The target was the Dual OB-containing domain-containing protein from unclassified Quinella.

Target sequence: MKIFKLVILAVSAKHNNFCVAGVDIDSGKWIRPISERAEFEEAVPLEDLKYPDGSHVELLDVVEIKFSDQSADNPIQPENFFYNQKYFWQKVGRVTLQEVIDRRGYDLRDKIFYNNERSIFGADVEKVSTRESLLLLPVENLFIAVEQDKEHKKFFADFEYRGKKYFRFSVGDKAIGKKYETNGAGKYFLKESASVVFSLTNPFSANYQCYKMLAQIF

Starting minibinder sequence: GYDTEEEFLAALAEVARENGVSFEEVARFLRERGALEESVKRKADRKGVEVAVRYFKYDQRKRRRRQ

Predicted structure:
Amino acid sequence: MKIFKLVILAVSAKHNNFCVAGVDIDSGKWIRPISERAEFEEAVPLEDLKYPDGSHVELLDVVEIKFSDQSADNPIQPENFFYNQKYFWQKVGRVTLQEVIDRRGYDLRDKIFYNNERSIFGADVEKVSTRESLLLLPVENLFIAVEQDKEHKKFFADFEYRGKKYFRFSVGDKAIGKKYETNGAGKYFLKESASVVFSLTNPFSANYQCYKMLAQIF
Amino acid sequence: GYDTEEEFLAALAEVARENGVSFEEVARFLRERGALEESVKRKADRKGVEVAVRYFKYDQRKRRRRQ
Repeated sequence: MKIFKLVILAVSAKHNNFCVAGVDIDSGKWIRPISERAEFEEAVPLEDLKYPDGSHVELLDVVEIKFSDQSADNPIQPENFFYNQKYFWQKVGRVTLQEVIDRRGYDLRDKIFYNNERSIFGADVEKVSTRESLLLLPVENLFIAVEQDKEHKKFFADFEYRGKKYFRFSVGDKAIGKKYETNGAGKYFLKESASVVFSLTNPFSANYQCYKMLAQIF
Repeated sequence: GYDTEEEFLAALAEVARENGVSFEEVARFLRERGALEESVKRKADRKGVEVAVRYFKYDQRKRRRRQ
């Protein structure tokens, strides 16, 4: 059993549960803790985001988590490791995002996950020598697009990264959903500059596409 | 990359054998998801076949845990 101290950098919605990602405070490497209980399909239930005192995990908490030695061996998301659900997650501190950036830097790449599109075909993910599914990147001119899909709103992002424009990337950051839940369909300026956690999804069963998601906007 | 379904399936059979998985099962897995047709259309290469087989293995493990 391994123990890591993660800075929590993303908490995004997955049905009734959460996708959680953080960086090891010592190495700066990404870890996506996933549930070993099959009913959660590798998401983290809200009950597992409670500390022993009853409070909940928050962004930028430094959290001590006990892990199984096994990864999921997911070739799309190599950062996935099972946490041991016998143990509470333990809050051991907090940091600022700037402290994270000062210590480990951004994960700058020429392309966000292998190509310049908002998705990538799952069989093409191997185009780089080292696969990855989580990146902390600086973006410019960030807009949120609100779309109405029957009774549900969907949120997408337009932004610039390294001089290139990107359109209609999915947004998984729950705070964005809350911020714009009463807005009509349209495109809204959010920030001139932002730090963003990007996540690459598992392939969707209908089209085998992995989508690029803004999992957290800072 | 592979130009035809036959070329893709031949590569898939080879990689499946190398990874100790059933060619028939992984081919069905990809076909059910439209991934076989899309891989041929996109002229996926051997590395693409390798990723698909590895994801099939991951999916098998995930499904066995649910049972």

All structures and binding outcomes described here were predicted by computation, and none was measured.

## Candidate 1: Y58W

Binder Y58, in helix 4, hydrogen-bonded to target E42 and lay against target A72 and N74. Predicted affinity after Y58W stood below that of the starting design, which remained the current lead. The variant could not be placed reliably on the target. Tryptophan is bulkier and lacks the tyrosine hydroxyl, and either difference may have mattered.

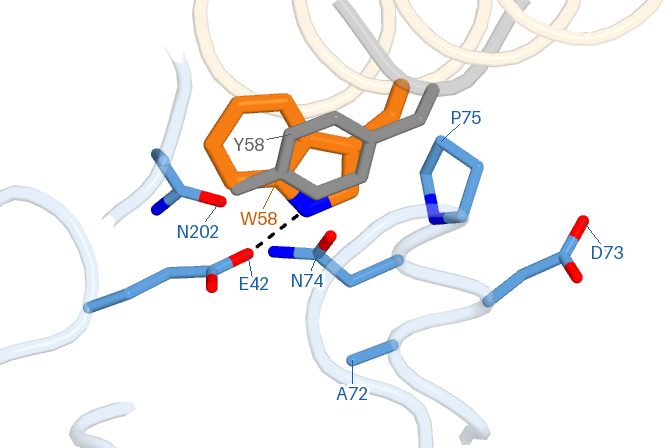
Y58W is shown with the old side chain in gray, the new one in orange, and target residues, including E42, A72 and N74, in blue. In every panel, a dashed line is a polar contact in that particular model; some don't hold up in repeat predictions, and the text doesn't count them.

## Candidate 2: A35Y

Binder A35, in helix 3, rested against target Y208. Our calculations indicated that A35Y disfavored complex formation, and it was dropped. No well-defined complex emerged, perhaps because a space suited to a methyl group could not hold an aromatic ring.

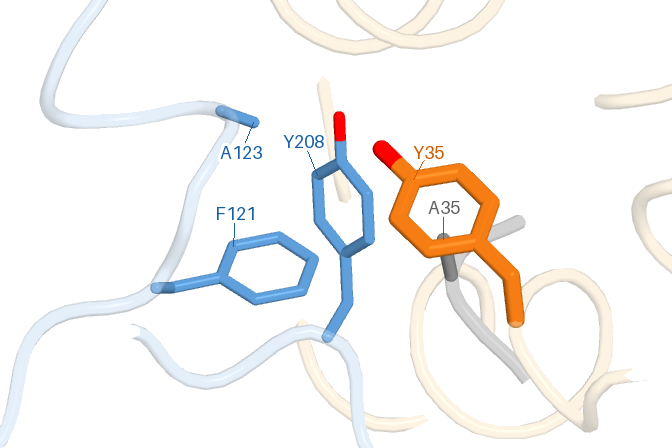
A35Y is shown with target F121, A123 and Y208.

## Candidate 3: E38D and K47E

Binder E38 touched target F121, and binder K47 touched target E126. Consider E38D with K47E, a pair that worsened predicted binding and was set aside. The binding geometry became uncertain. Aspartate may have been too short to reach F121, or the new glutamate may have repelled E126.

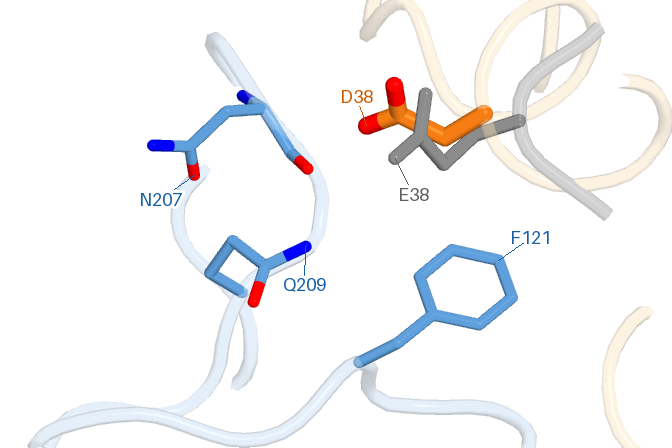
E38D is shown with target F121, N207 and Q209.

## Candidate 4: K47R and Y55Q

Binder K47 lay beside target E126, while binder Y55 covered target P75, I76 and P203. If K47R and Y55Q were engineered into this binder, the target was expected to find it a looser partner, so neither was kept. No dependable placement was found. Glutamine plausibly covered these nonpolar loop residues less well than a ring, although K47R could have contributed.

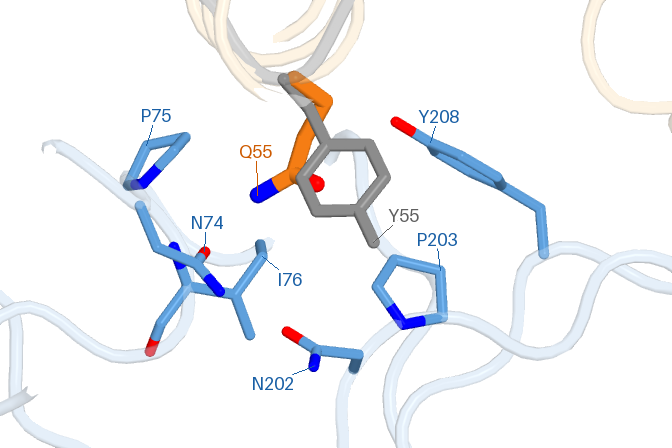
Y55Q, laid onto the earlier design's pose, is shown with target P75, I76 and P203.

## Candidate 5: S39V and Y55H

S39V replaced a serine touching target F121, and Y55H replaced the tyrosine over target P75, I76 and P203. When binding was assessed computationally, the variant bound less strongly than the current lead and was discarded. Its contacts were unresolved. Branched valine may have crowded F121, or the smaller, more polar histidine may have been a poor substitute for tyrosine.

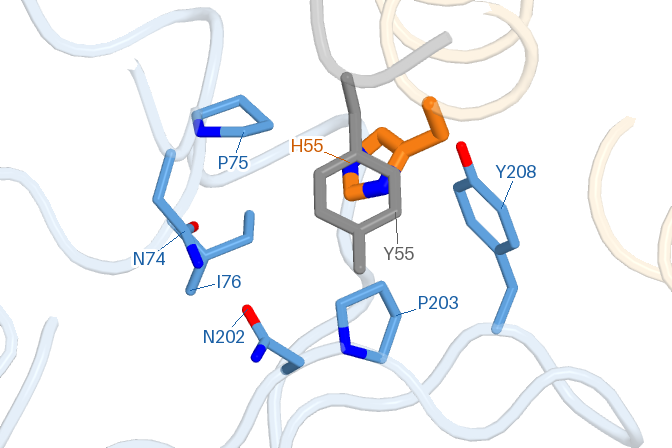
Y55H is shown with target P75, I76 and P203.

## Candidate 6: G48A and R61T

Binder G48 grazed target A123, and binder R61 hydrogen-bonded to the backbone of target A72 and D73. Predicted affinity after G48A and R61T stood above that of the current lead, and both substitutions were carried forward.

Binder A48 now sat against A123, whereas T61 made no persistent target contact. Alanine may have helped by adding nonpolar surface and steadying helix 4, but neither substitution was tested alone.

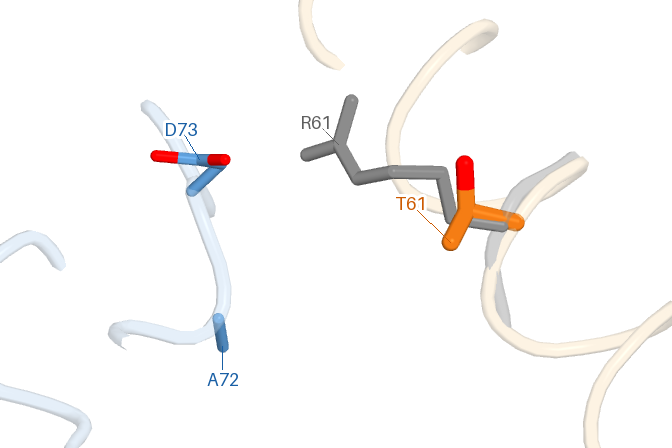
R61T is shown with target A72 and D73.

## Candidate 7: R33Q and R54S

Binder R33, in helix 2, lay along target S205 and Y208. Binder R54 touched target P75, close to the like charge of target R131. Our calculations indicated that R33Q with R54S strongly disfavored complex formation, and the lead was unchanged. No convincing complex remained. Losing the long arginine side chains may have cost more than any relief of repulsion gained.

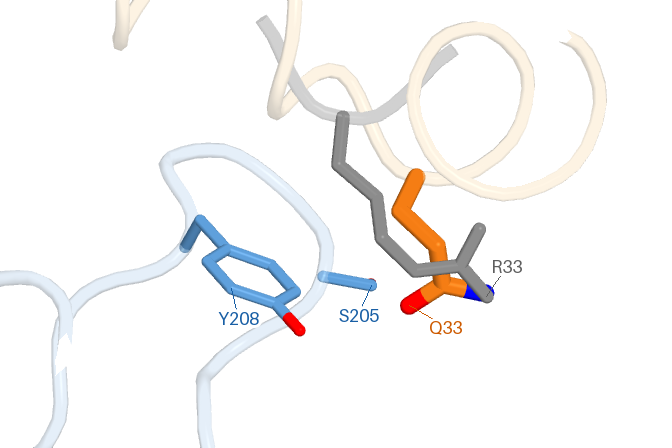
R33Q is shown with target S205 and Y208.

## Candidate 8: A52R

Binder A52 made only glancing contact with target Y208. Consider A52R, which greatly worsened modelled binding and was rejected. The variant had no clear position on the target. A long, charged side chain was probably hard to accommodate beside this largely nonpolar patch.

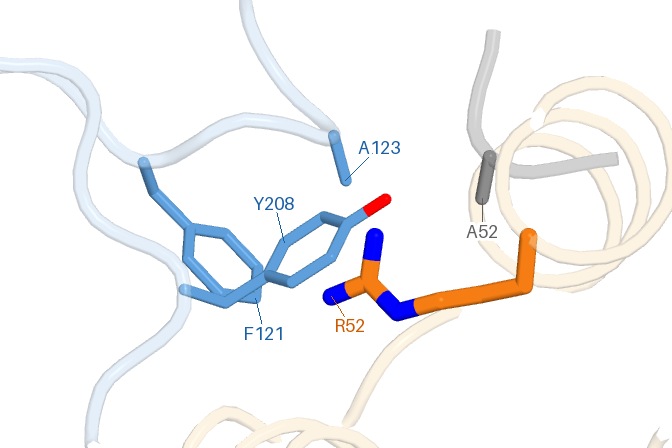
A52R is shown with target F121, A123 and Y208.

## Candidate 9: V51L

Binder V51 only just reached target P75, I76 and G122. With V51L engineered into the binder, the target was predicted to find it a far tighter partner, and this variant became the current lead.

Binder L51 settled against target P75, A123, V125 and E126. Leucine reaches farther than valine, and it probably filled a gap between the target loop carrying P75 and the short helix carrying A123. Its greater preference for helices may also have helped.

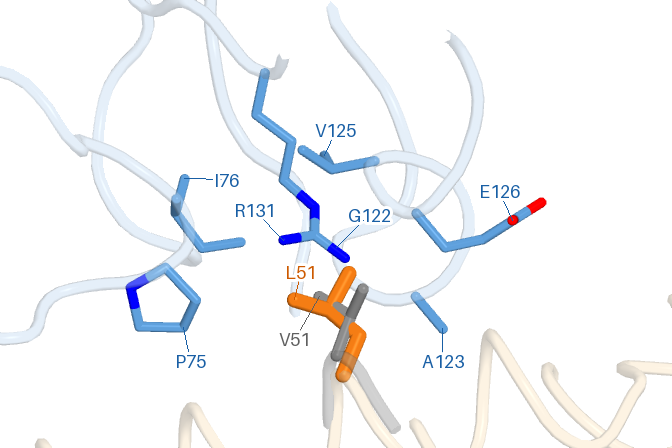
V51L is shown with target P75, A123, V125 and E126.

## Candidate 10: F29L

Binder F29, in helix 2, leaned on target Y208. Assessed for binding, the F29L variant was computed to bind far less strongly than the current lead, so phenylalanine stayed. No reliable interface was obtained. Since leucine is also hydrophobic, the shape or aromatic character of the ring probably mattered, either against Y208 or within the binder's own fold.

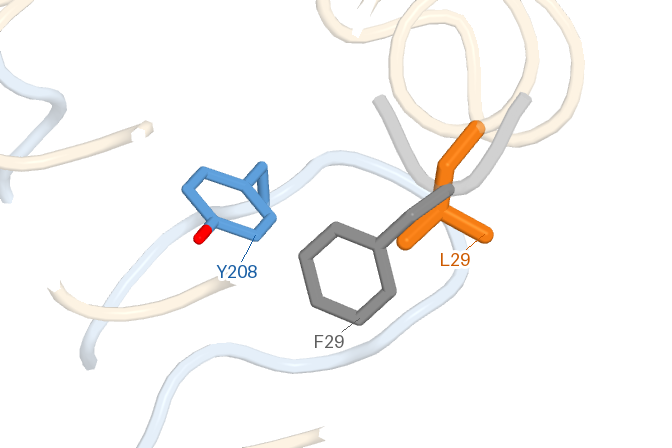
F29L is shown with target Y208.

## Candidate 11: R42Y and Y58N

Binder R42 lay against target F121 and formed a salt bridge with target D124. Binder Y58 hydrogen-bonded to target E42 and touched target D73 and N74. Predicted affinity after R42Y and Y58N stood far below that of the current lead, and both were dropped. The new contacts could not be established. Loss of the charge pair, the shorter reach of asparagine, or both could have been responsible.

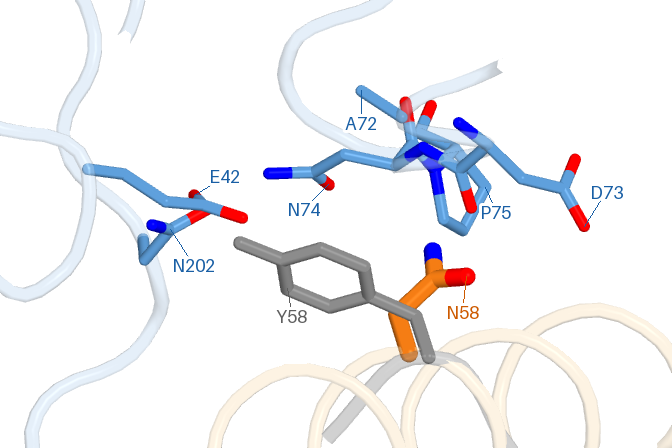
Y58N, laid onto the earlier design's pose, is shown with target E42, D73 and N74.

## Candidate 12: S39A and K47R

Binder S39 and K47 still touched target F121 and E126, respectively. Our calculations indicated that S39A with K47R disfavored complex formation, so the lead held.

Both new residues kept those partners, and binder R47 added a hydrogen bond to the E126 backbone. Elsewhere, binder Y58 gained contact with target P75, while binder Y55 lost contact with target Y208. That loss may have mattered, but the contacts did not clearly explain the result.

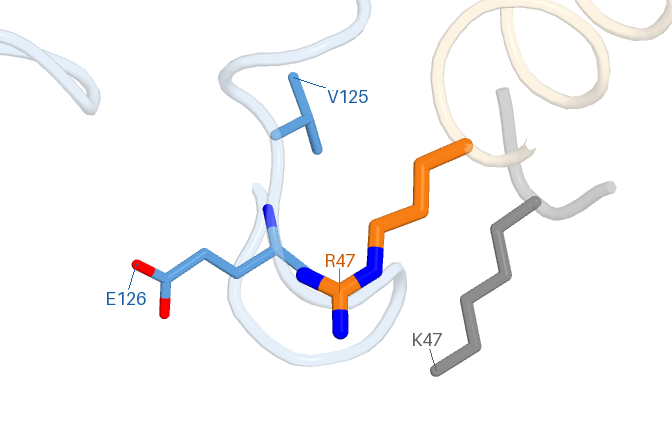
K47R is shown with target V125 and E126.

## Candidate 13: Y55I

In the current lead, binder Y55 spanned target P75, I76, N202, P203 and Y208. Consider Y55I, which weakened predicted binding and was not retained.

Isoleucine reached only I76, P203 and Y208. Binder L51 lost target P75 and A123, and binder L30 replaced F29 against target Y208. Binder Y58 gained contact with target P75 and a hydrogen bond to target N74, apparently without compensating. Tyrosine seemed to bridge the target loops better than a smaller side chain, consistent with the glutamine and histidine candidates.

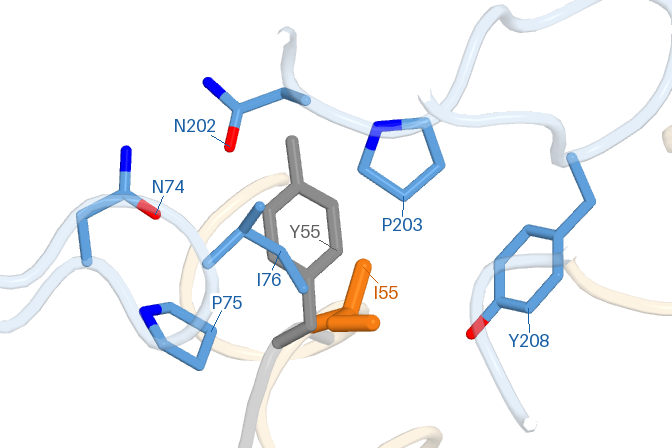
Y55I is shown with target P75, I76, N202, P203 and Y208.

## Candidate 14: A44Q and A52L

Binder A44, in a loop, had no lasting target contact, and binder A52 merely brushed target Y208. If A44Q and A52L were built into this binder, the target was expected to find it a tighter partner. Both entered the current lead.

Binder Q44 hydrogen-bonded to target D124, and binder L52 nestled against target A123 and Y208, while binder A48 eased away from A123. Leucine plausibly suited this nonpolar patch better than arginine had, but the gain could have come from either substitution.

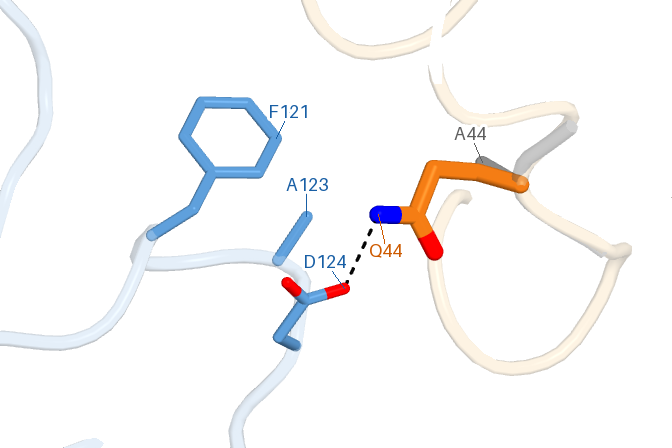
A44Q is shown with target F121, A123 and D124.

## Candidate 15: R66N

Binder R66 touched target A38 and formed a salt bridge with target E41. When its binding was modelled, the R66N variant bound about as strongly as the current lead, which was kept. Asparagine preserved the A38 contact without the salt bridge. That charge pair probably contributed little, as is common near an exposed helix end.

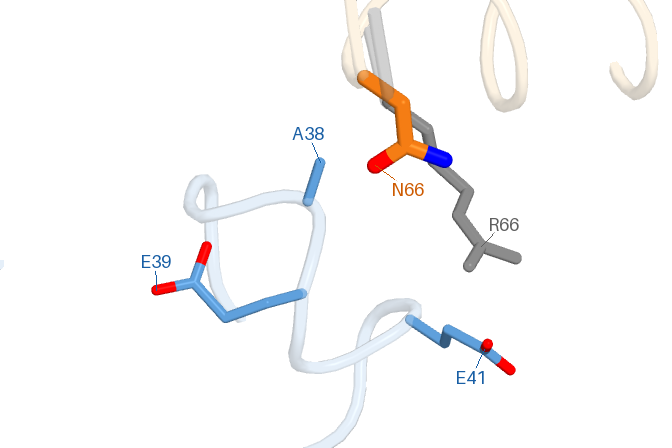
R66N is shown with target A38, E39 and E41.

## Candidate 16: A48P and L51A

Binder A48 lightly touched target A123, and binder L51 sat among target P75, I76, A123 and V125. Computed affinity after A48P and L51A stood far below that of the current lead, and neither was adopted.

Binder P48 met target A123 and K127, but binder A51 reached only target E126. Binder R54 gained a salt bridge to E126, and binder Y58 gained a hydrogen bond to target N74 and contact with target P75. These additions apparently could not offset the emptied hydrophobic space, a possible distortion of helix 4 by proline, or both.

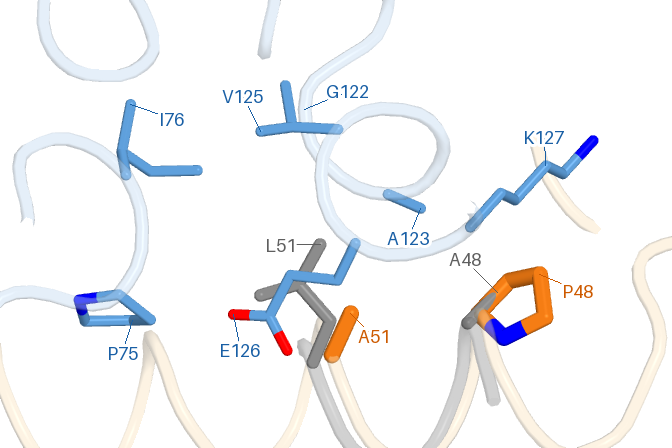
L51A and A48P are shown with target P75, I76, A123, V125, E126 and K127.

## Candidate 17: L52W and R65K

Binder L52 contacted target A123 and Y208, while binder R65 formed a salt bridge with target E42 and lay against target F82. Our calculations indicated that L52W with R65K strongly disfavored complex formation, and the pair was dropped. The complex was poorly defined. Tryptophan may have overfilled the leucine site, or lysine, despite keeping the charge, may have lacked the reach and flat end group of arginine.

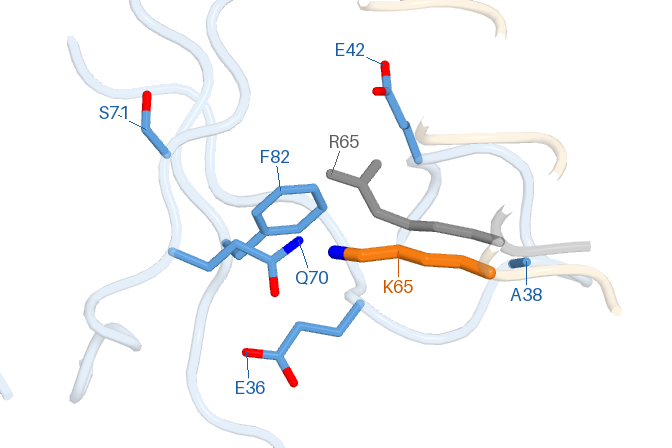
R65K is shown with target E42 and F82.

## Candidate 18: R54W

Binder R54 now formed a salt bridge with target D73 and touched target P75, still near target R131. Consider R54W, which made predicted binding much worse and left the lead in place. No trustworthy binding arrangement was found. As the serine candidate had also suggested, arginine's interactions here were probably worth more than the cost of the neighboring positive charge.

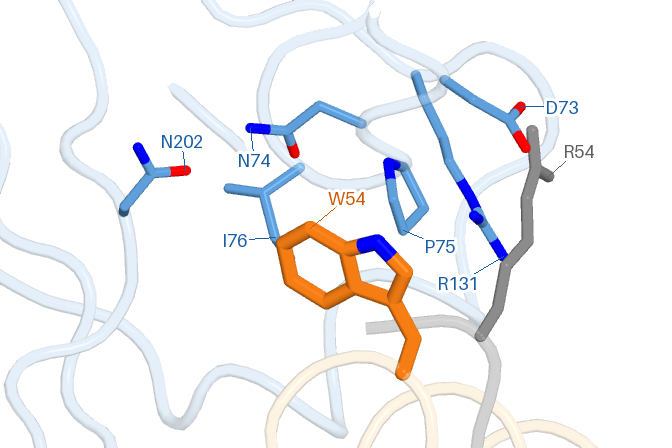
R54W is shown with target D73, P75 and R131.

## The resulting design

The best design was candidate 14, carrying A44Q, G48A, V51L, A52L and R61T. It was predicted to bind far better than the starting design, and its interface was modelled with confidence.

Final sequence: GYDTEEEFLAALAEVARENGVSFEEVARFLRERGALEESVKRKQDRKAVELLVRYFKYDQTKRRRRQ

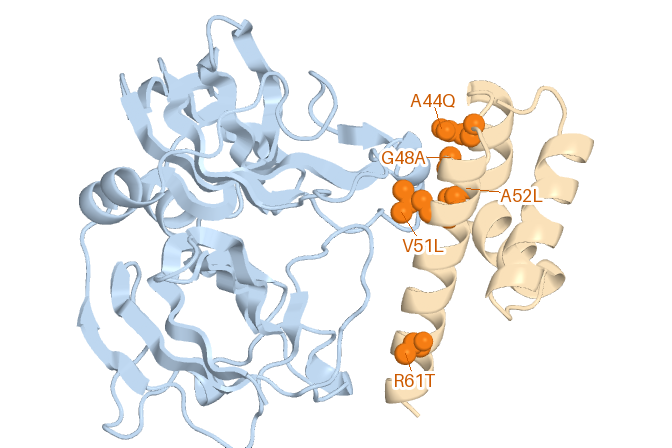
The whole final complex is shown with the target in pale blue, the binder in pale orange, and side chains that differ from the start as orange spheres.

## What this target wanted from a binder

The predictions favored a hydrophobic center on binder helix 4. Leucine at position 51, the clearest single gain, fitted among target P75, I76, A123 and V125. Tyrosine at 55 bridged the target loops bearing P75 and P203, and tyrosine at 58 hydrogen-bonded to target E42. Around target Y208, the favored binder residues were an aromatic F29, a small A35 and a medium-sized, nonpolar L52, the last introduced together with Q44, a hydrogen-bond partner for target D124.

Around this center, the favored design kept binder arginines at 42, 54 and 65 opposite target D124, D73 and E42, although only R54 was tested alone. The salt bridge of binder R66 appeared dispensable, as did the hydrogen bonds of R61 when G48A accompanied their loss.

The predictions argued against a large ring at binder position 35, arginine at 52, tryptophan at 54 or 58, and aliphatic replacements for the rings at 29 and 55. They favored modestly enlarging nonpolar side chains that fell just short of the target, while preserving the aromatic contacts already in place.